An antibody Fv against an HMA domain-containing protein

The starting design was an antibody Fv that sat across the strands and adjoining loops of its target, an HMA domain-containing protein from Acidobacteriota. All structures and outcomes described here were predicted by a model rather than measured, and real binding may differ.

Target sequence: MKVANESTSEPRKNDNGFTTVTAPEIVCGGCASSITKAFADVEGVSAVEVDVQTKRVTVHHDQATSREKIVEVLDRAGYSAE

Starting design: VH: QVQLQESGPGLVKPSETLSLTCTVSGFSISNQLWHWVRQAPGKGLEWLGVIISGGVTNYNTPFTSRLTISVDTSKNQFSLKLSSVTAADTAVYYCARSYFLAFDHWGQGTLVTVSS VL: EIVLTQSPDFQSVTPKEKVTITCRASQSISDHLHWYQQKPDQSPKLLIKHASLLESGIPSRFSGSGSGTDFTLTINSLEAEDAATYYCQQSYGFPATFGQGTKLEIK

A model of the two together, with the target as the first chain:
């Protein structure tokens, strides 16, 4: 997901959601890149954090995006959530 | 060493806007998650919201109509504005950084009193 | 939102004793639970992240355990400087929430 912090001083549309999951298949930085890319085209997702060491993903999203959708995207990318 | 310091007026009148700035030193403000958390006197901690690099904000539901969090990368600062304040907004306000929403760095806090 | 209920609200303790503080979540939050210490007139300080991972620079007498809905912070052999209020916080889902706090005082 591209960060555009230099293009405007106004806040983007406010989110009202975040979801944290553990995905045991995360093993390296390539996994972090793959996960970030998997969410790039998901409507309602505005940011993704991946911690390779603890195998955790936090997704910032709007209220309409469900935990089930987040888990589904991860699963399709090969990262089943616990 | 990352250090965060809140600044702003300690007294605000009811119905006005509370405005605070957090100055970040020892680390670039870019590509990090920056939060405001408050604590009413003698009470617990309340998460207000976060700004992510790129300007995306995520506000706790009771504050969505009154809260604005913004970032100024050229000054390495982020700020809080809370409009239409009442006595219920009297609190110590903390800026904080998170890593996976664990708050690993905190400012020292600043008391803001809402009083006539 | 996810409610965190700490127990006890207050505990008066003797140095060298083992102290346990509990945090119960209103729904399963896996291990996405963190613990903070707040001394009087100070900002909170992260102690334990992800239920059981000790933050760098925190004394080893602090430990955390639990998963799902029930979590415990343990202080093995309490020291005088551990007098503080302790908070749990969840990052499982929006919004971020804290427990009401547990105040420890030295007898």

Binder residues are marked HC for the heavy chain or LC for the light chain, and unmarked residues belong to the target. Numbering is sequential along each chain.

The third HC loop lay against the strand bearing Glu49, Val50 and Asp51, with HC Leu101 reaching Phe18, Thr58 and His60. The second HC loop met Ser46, Ala47 and the loop around Asp15. The third LC loop ran beside Phe18 and Thr20, while LC Asp31 formed a salt bridge with Arg56. Each round applied its mutations to the running best, initially this design.

Round 1 changed LC Gly93 to Asn, where the glycine had only grazed Phe18 and Arg67. Computed binding went up sharply, and the variant became the running best. The asparagine itself merely brushed Phe18, but the binder shifted: HC Val56 reached Asn16, HC Phe100 reached Arg56, and the HC Tyr59 backbone hydrogen-bonded to Asn14, while LC His32 and LC His50 lost interactions with Arg56. Asparagine is less flexible than glycine, so it may have helped indirectly by shaping the loop.

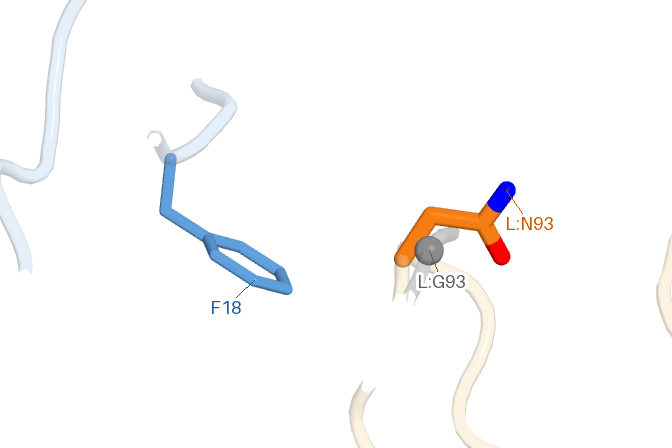
LC Gly93 to Asn near Phe18, with the old binder laid onto the new pose; close-ups show the old side chain in gray, the new in orange and target residues in blue. In every panel, a dashed line is a polar contact in that particular model; the text follows the consensus of the predictions, so the two can differ.

In round 2, the mutation was HC Val56 to Glu. The valine had rested against Asn16 and Ser46. The variant came out far behind in the prediction and was set aside. It could not be placed on the target with confidence, so its contacts were unknown. A carboxylate may have been costly to strip of water in a spot that suited a small nonpolar group.

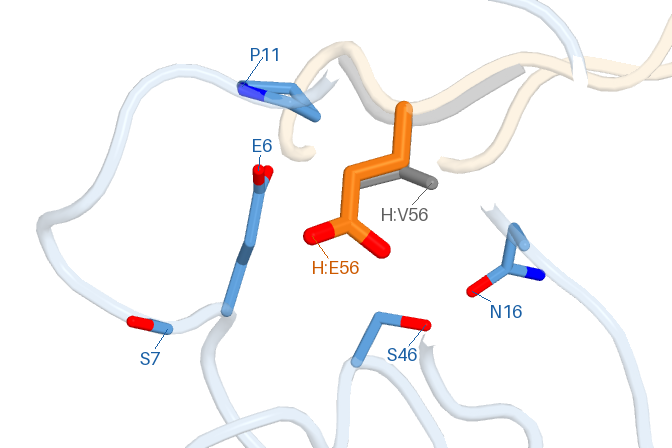
HC Val56 to Glu, laid onto the earlier design's pose, with Pro11, Asn16 and Ser46.

Round 3 took LC Phe94 to Leu, replacing a ring that lay over Gly17 and Phe18. The result was a predicted loss, and the phenylalanine stayed. Leucine still touched Phe18 but no longer covered Gly17, although HC Thr57 gained a backbone hydrogen bond with Asn14. A flat ring probably fitted the exposed backbone at the glycine better than a branched side chain did.

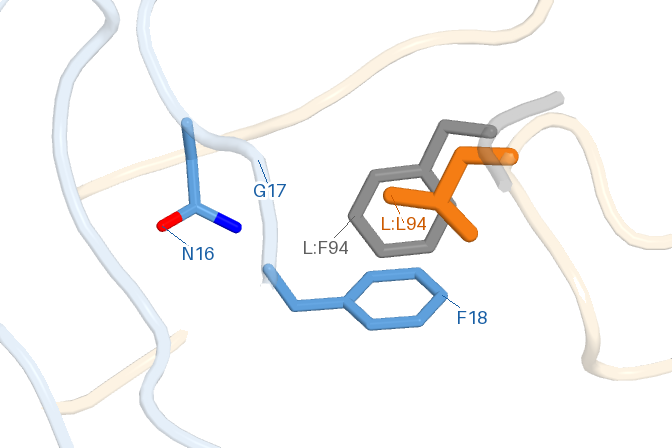
LC Phe94 to Leu beside Asn16, Gly17 and Phe18.

Round 4 combined HC Phe100 to Arg with LC Asn93 to Gly. The phenylalanine had spanned Glu49 to Asp51 and Arg56 to Thr58, its backbone hydrogen-bonded to Glu49, while the asparagine had skimmed Phe18. Computed binding fell steeply, and neither mutation was kept. No reliable arrangement of the complex emerged. The pair undid the change from round 1 and may also have put positive charge near Arg56, but these effects could not be separated.

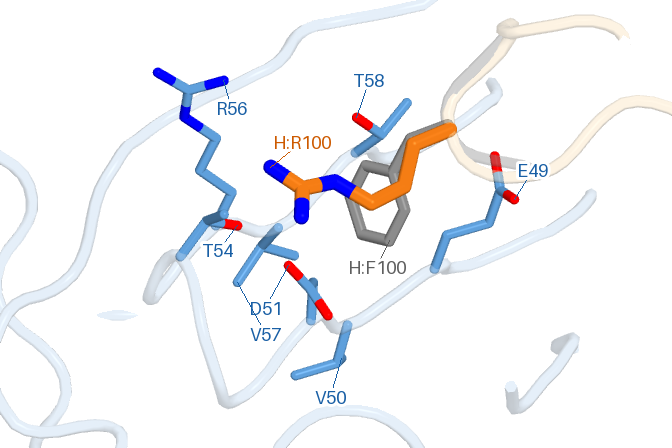
HC Phe100 to Arg, laid onto the earlier design's pose, with Glu49, Asp51, Arg56 and Thr58.

Round 5 paired HC Phe100 to Gln with LC Phe94 to Tyr, altering the ring between Glu49 and Thr58 and the ring over Gly17 and Phe18. The pair came out ahead in the prediction, and both entered the running best. Glutamine covered less surface, but it kept the backbone bond to Glu49 and added side-chain hydrogen bonds to Thr58 and the Glu49 backbone. Tyrosine preserved the contacts with Gly17 and Phe18. A neutral amide bridging neighboring strands was a plausible source of the gain, though neither mutation was tested alone.

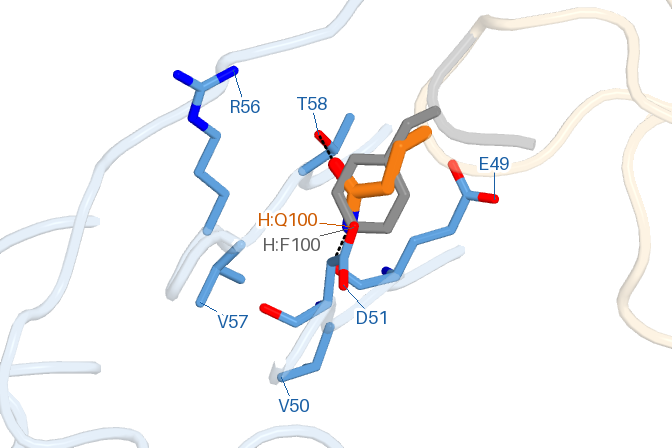
HC Phe100 to Gln among Glu49, Val50, Asp51, Arg56 and Thr58.

In round 6, HC Ser53 to Leu replaced a residue in faint contact with Ser46. Computed binding was about level, and the serine was retained. Leucine found no lasting contact with the target, although elsewhere LC His50 settled against Arg56. The added nonpolar surface apparently had nothing to cover.

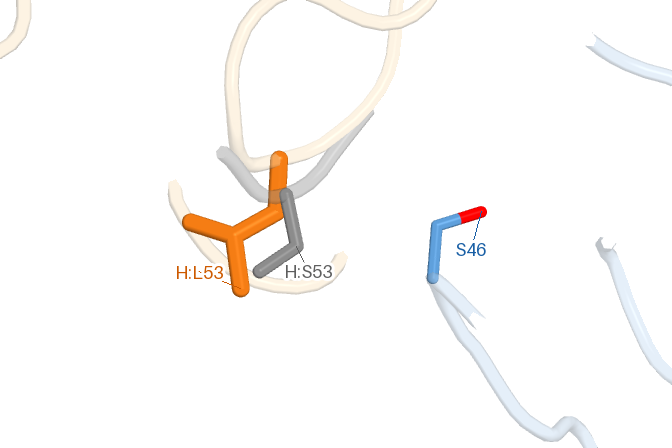
HC Ser53 to Leu near Ser46.

Round 7 changed LC Tyr92 to Val. By then the tyrosine made only glancing contact with Phe18. The prediction hardly moved, so the running best stood. Valine touched Phe18 just as lightly, while HC Leu101 lost contact with His60 and LC His32 with Thr20. The large ring seemed to contribute little here.

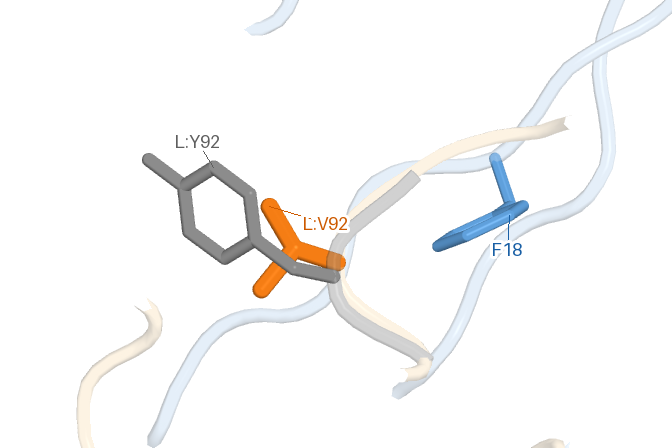
LC Tyr92 to Val near Phe18.

Round 8 brought together LC Leu53 to Gly and LC Tyr94 to Trp. The leucine had brushed Gln53 and Thr54, and the tyrosine had covered Gly17 and Phe18. The pair was predicted to destabilize the complex greatly and was dropped. The binder shifted, the glycine made no stable contact, and tryptophan held Phe18 but not Gly17. The indole may have been too large, or the glycine may have loosened its own loop.

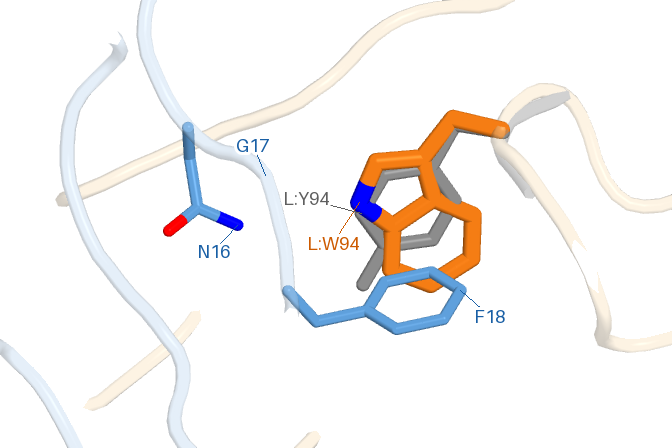
LC Tyr94 to Trp with Asn16, Gly17 and Phe18, the old binder laid onto the new pose.

Round 9 tested HC Gln100 to Arg, replacing the amide that bonded to Thr58 and the Glu49 backbone. A large predicted loss followed, and glutamine remained. Arginine formed a salt bridge with Asp51 and a hydrogen bond to the Val50 backbone, but the amide's bonds disappeared and HC Tyr99 lost its hold on Val50 and Asp51. The new charge pair apparently could not repay the disruption caused by a longer side chain.

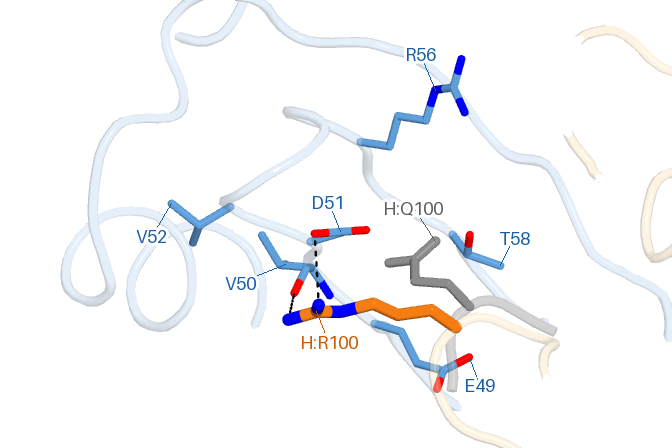
HC Gln100 to Arg with Glu49, Val50, Asp51, Arg56 and Thr58.

In round 10, HC Leu101 to Phe enlarged a side chain nestled against Phe18 and His60. Computed binding went down markedly, leaving the running best unchanged. The ring touched the same residues, and LC His32 lost contact with Thr20. These small differences did not explain so large a loss, though the space may have been too tight for a rigid ring.

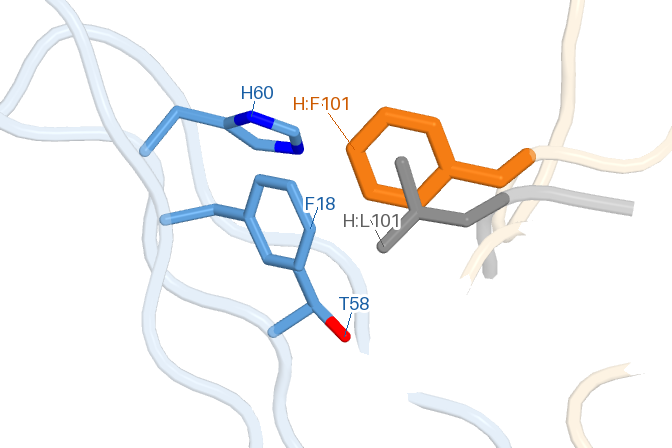
HC Leu101 to Phe beside Phe18, Thr58 and His60.

Round 11 joined HC Val56 to Ile with HC Thr57 to Lys. The valine had leaned on Asn16 and Ser46, whereas the threonine had scarcely reached Asn16. This variant came out behind in the prediction and was not carried forward. Isoleucine kept the valine's contacts and the lysine backbone hydrogen-bonded with Asp15 and Asn16, but HC Tyr99 came away from Asp51. A closer fit at the target's loop may have compromised the fit at its strand, with neither mutation clearly responsible.

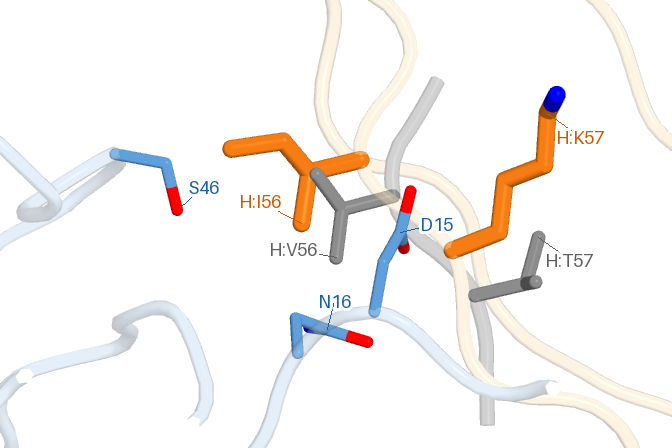
HC Val56 to Ile and HC Thr57 to Lys with Asp15, Asn16 and Ser46.

Round 12 changed HC Ser98 to Asp, at a position just within reach of Glu49. The mutation was predicted to destabilize the complex strongly, and serine stayed. The new carboxylate sat close to that of Glu49. HC Tyr99 lost its contacts with Val50 and Asp51, and HC Gln100 lost its bond to the Glu49 backbone. Repulsion between like charges probably disturbed this whole stretch of the loop.

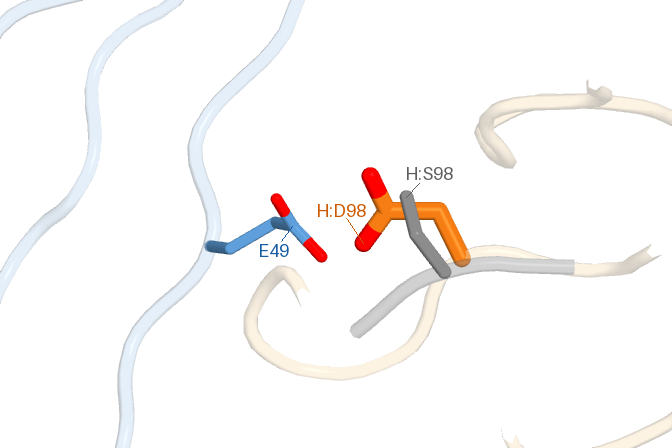
HC Ser98 to Asp next to Glu49.

In round 13, LC Tyr92 to Phe removed the hydroxyl from a residue that grazed Phe18. There was no clear predicted gain or loss, and tyrosine was kept. Phenylalanine made the same marginal contact, while HC Ile52 slipped off Ser46. The hydroxyl appeared dispensable, in keeping with the earlier valine variant.

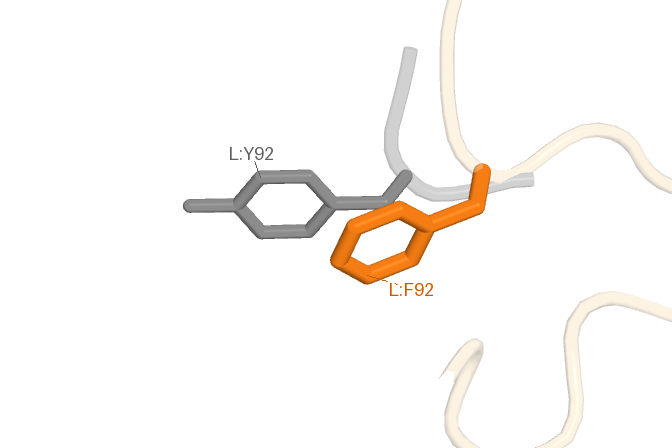
LC Tyr92 to Phe, with no target residue close enough to be drawn.

Round 14 combined HC Leu33 to Gln with HC Gln100 to His. The leucine had rested on His60, and the original glutamine had linked Glu49 to Thr58 while touching Asp51. Computed binding went down, and both mutations were discarded. HC Gln33 touched Glu49 as well as His60. The histidine lay broadly across the strands and bonded to Thr58 and the Asp51 backbone, but lacked the side-chain bond to the Glu49 backbone. Losing that bond, or the nonpolar partner for His60, may have outweighed the wider contact.

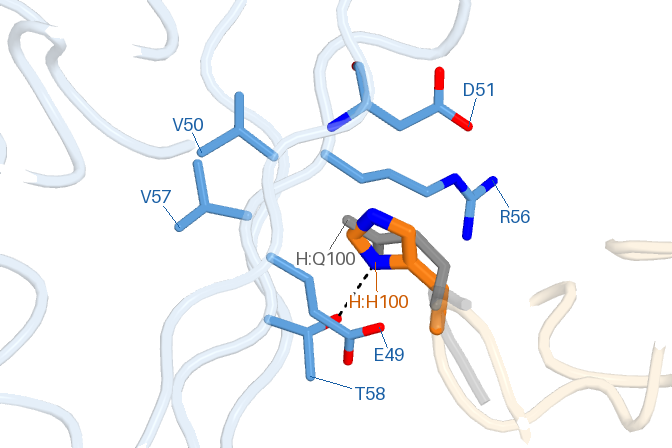
HC Gln100 to His among Glu49, Val50, Asp51, Arg56 and Thr58.

Round 15 took HC Tyr99 to Phe. The tyrosine had lain against Asp51 and hydrogen-bonded to the Val50 backbone. The mutation was predicted to stabilize the complex and joined the running best. Phenylalanine gave up the hydrogen bond but contacted both Glu49 and Asp51, while LC His32 left Thr20. The hydroxyl's bond may not have repaid its removal from water, and the ring may have settled better without it.

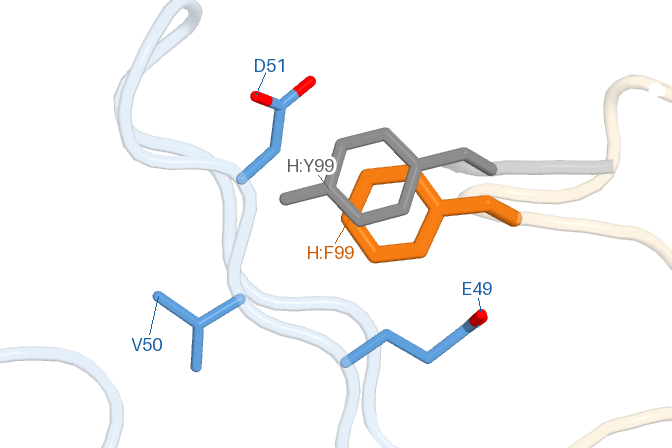
HC Tyr99 to Phe beside Glu49, Val50 and Asp51.

Round 16 introduced HC Asn58 to Lys and HC Gln100 to Lys. The asparagine had touched Asn14 and bonded to the Asn16 backbone, and the glutamine had engaged Glu49, Asp51 and Thr58. The predicted loss was large, so the running best stood. The model could not settle on a trustworthy placement. Lysine cannot reproduce an amide's combination of hydrogen-bond donor and acceptor, which might have mattered at either site.

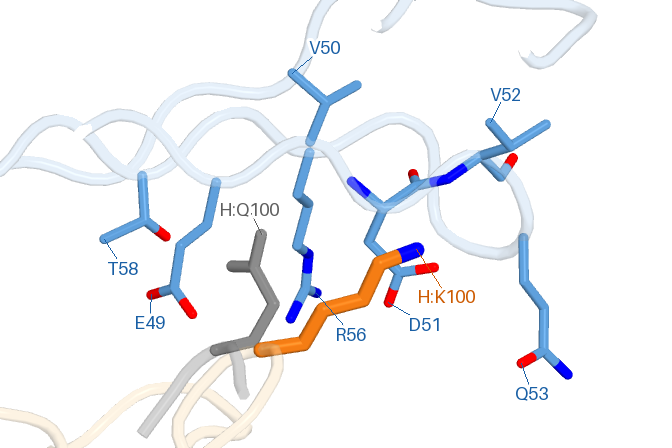
HC Gln100 to Lys, laid onto the earlier design's pose, with Glu49, Asp51, Arg56 and Thr58.

Round 17 changed LC Tyr92 to Asp, again replacing the residue at the fringe of Phe18. The variant came out roughly even in the prediction and was not adopted. Aspartate remained peripheral. Elsewhere, HC Gln100 and LC His50 gained contacts with Arg56, while HC Tyr59 and HC Leu67 lost theirs with Lys13. The position was probably exposed enough to tolerate a charge.

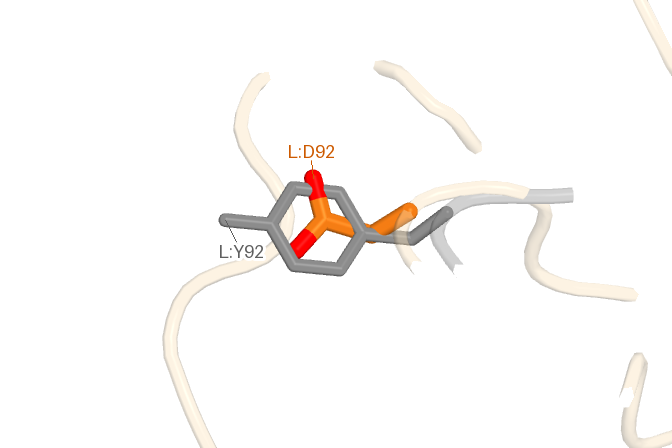
LC Tyr92 to Asp, with no target residue near enough to appear.

The best design overall was the one from round 15, which came out far ahead of the start in the prediction and had a confidently modelled interface. It carried LC Gly93 to Asn, LC Phe94 to Tyr, HC Tyr99 to Phe and HC Phe100 to Gln.

Final design: VH: QVQLQESGPGLVKPSETLSLTCTVSGFSISNQLWHWVRQAPGKGLEWLGVIISGGVTNYNTPFTSRLTISVDTSKNQFSLKLSSVTAADTAVYYCARSFQLAFDHWGQGTLVTVSS VL: EIVLTQSPDFQSVTPKEKVTITCRASQSISDHLHWYQQKPDQSPKLLIKHASLLESGIPSRFSGSGSGTDFTLTINSLEAEDAATYYCQQSYNYPATFGQGTKLEIK

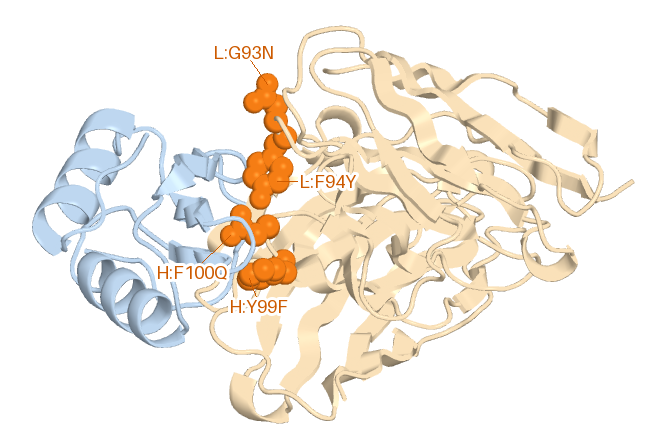
The whole final complex, with the target in pale blue, the binder in pale orange and the side chains that differ from the start as orange spheres.

Against this target, the predictions favored uncharged residues along the acidic Glu49 to Asp51 strand: a small serine at HC 98, a plain aromatic ring at HC 99 and a glutamine at HC 100 linking Glu49 to Thr58. Around Phe18 and His60, they favored leucine at HC 101 and a phenylalanine or tyrosine ring at LC 94 that also covered Gly17. Asparagine was strongly preferred to glycine at LC 93, probably for loop shape. Nonpolar HC Leu33, HC Ile52 and HC Val56, the amide of HC Asn58 and the salt bridge from LC Asp31 to Arg56 supported this core, whereas LC 92 and HC 53 tolerated the replacements tried.

The predictions disfavored acids at HC 56 and HC 98, phenylalanine at HC 101, leucine at LC 94, and arginine at HC 100 even when it formed a salt bridge. Lysine or histidine at HC 100 and tryptophan at LC 94 also looked unfavorable, though each was seen only alongside another mutation.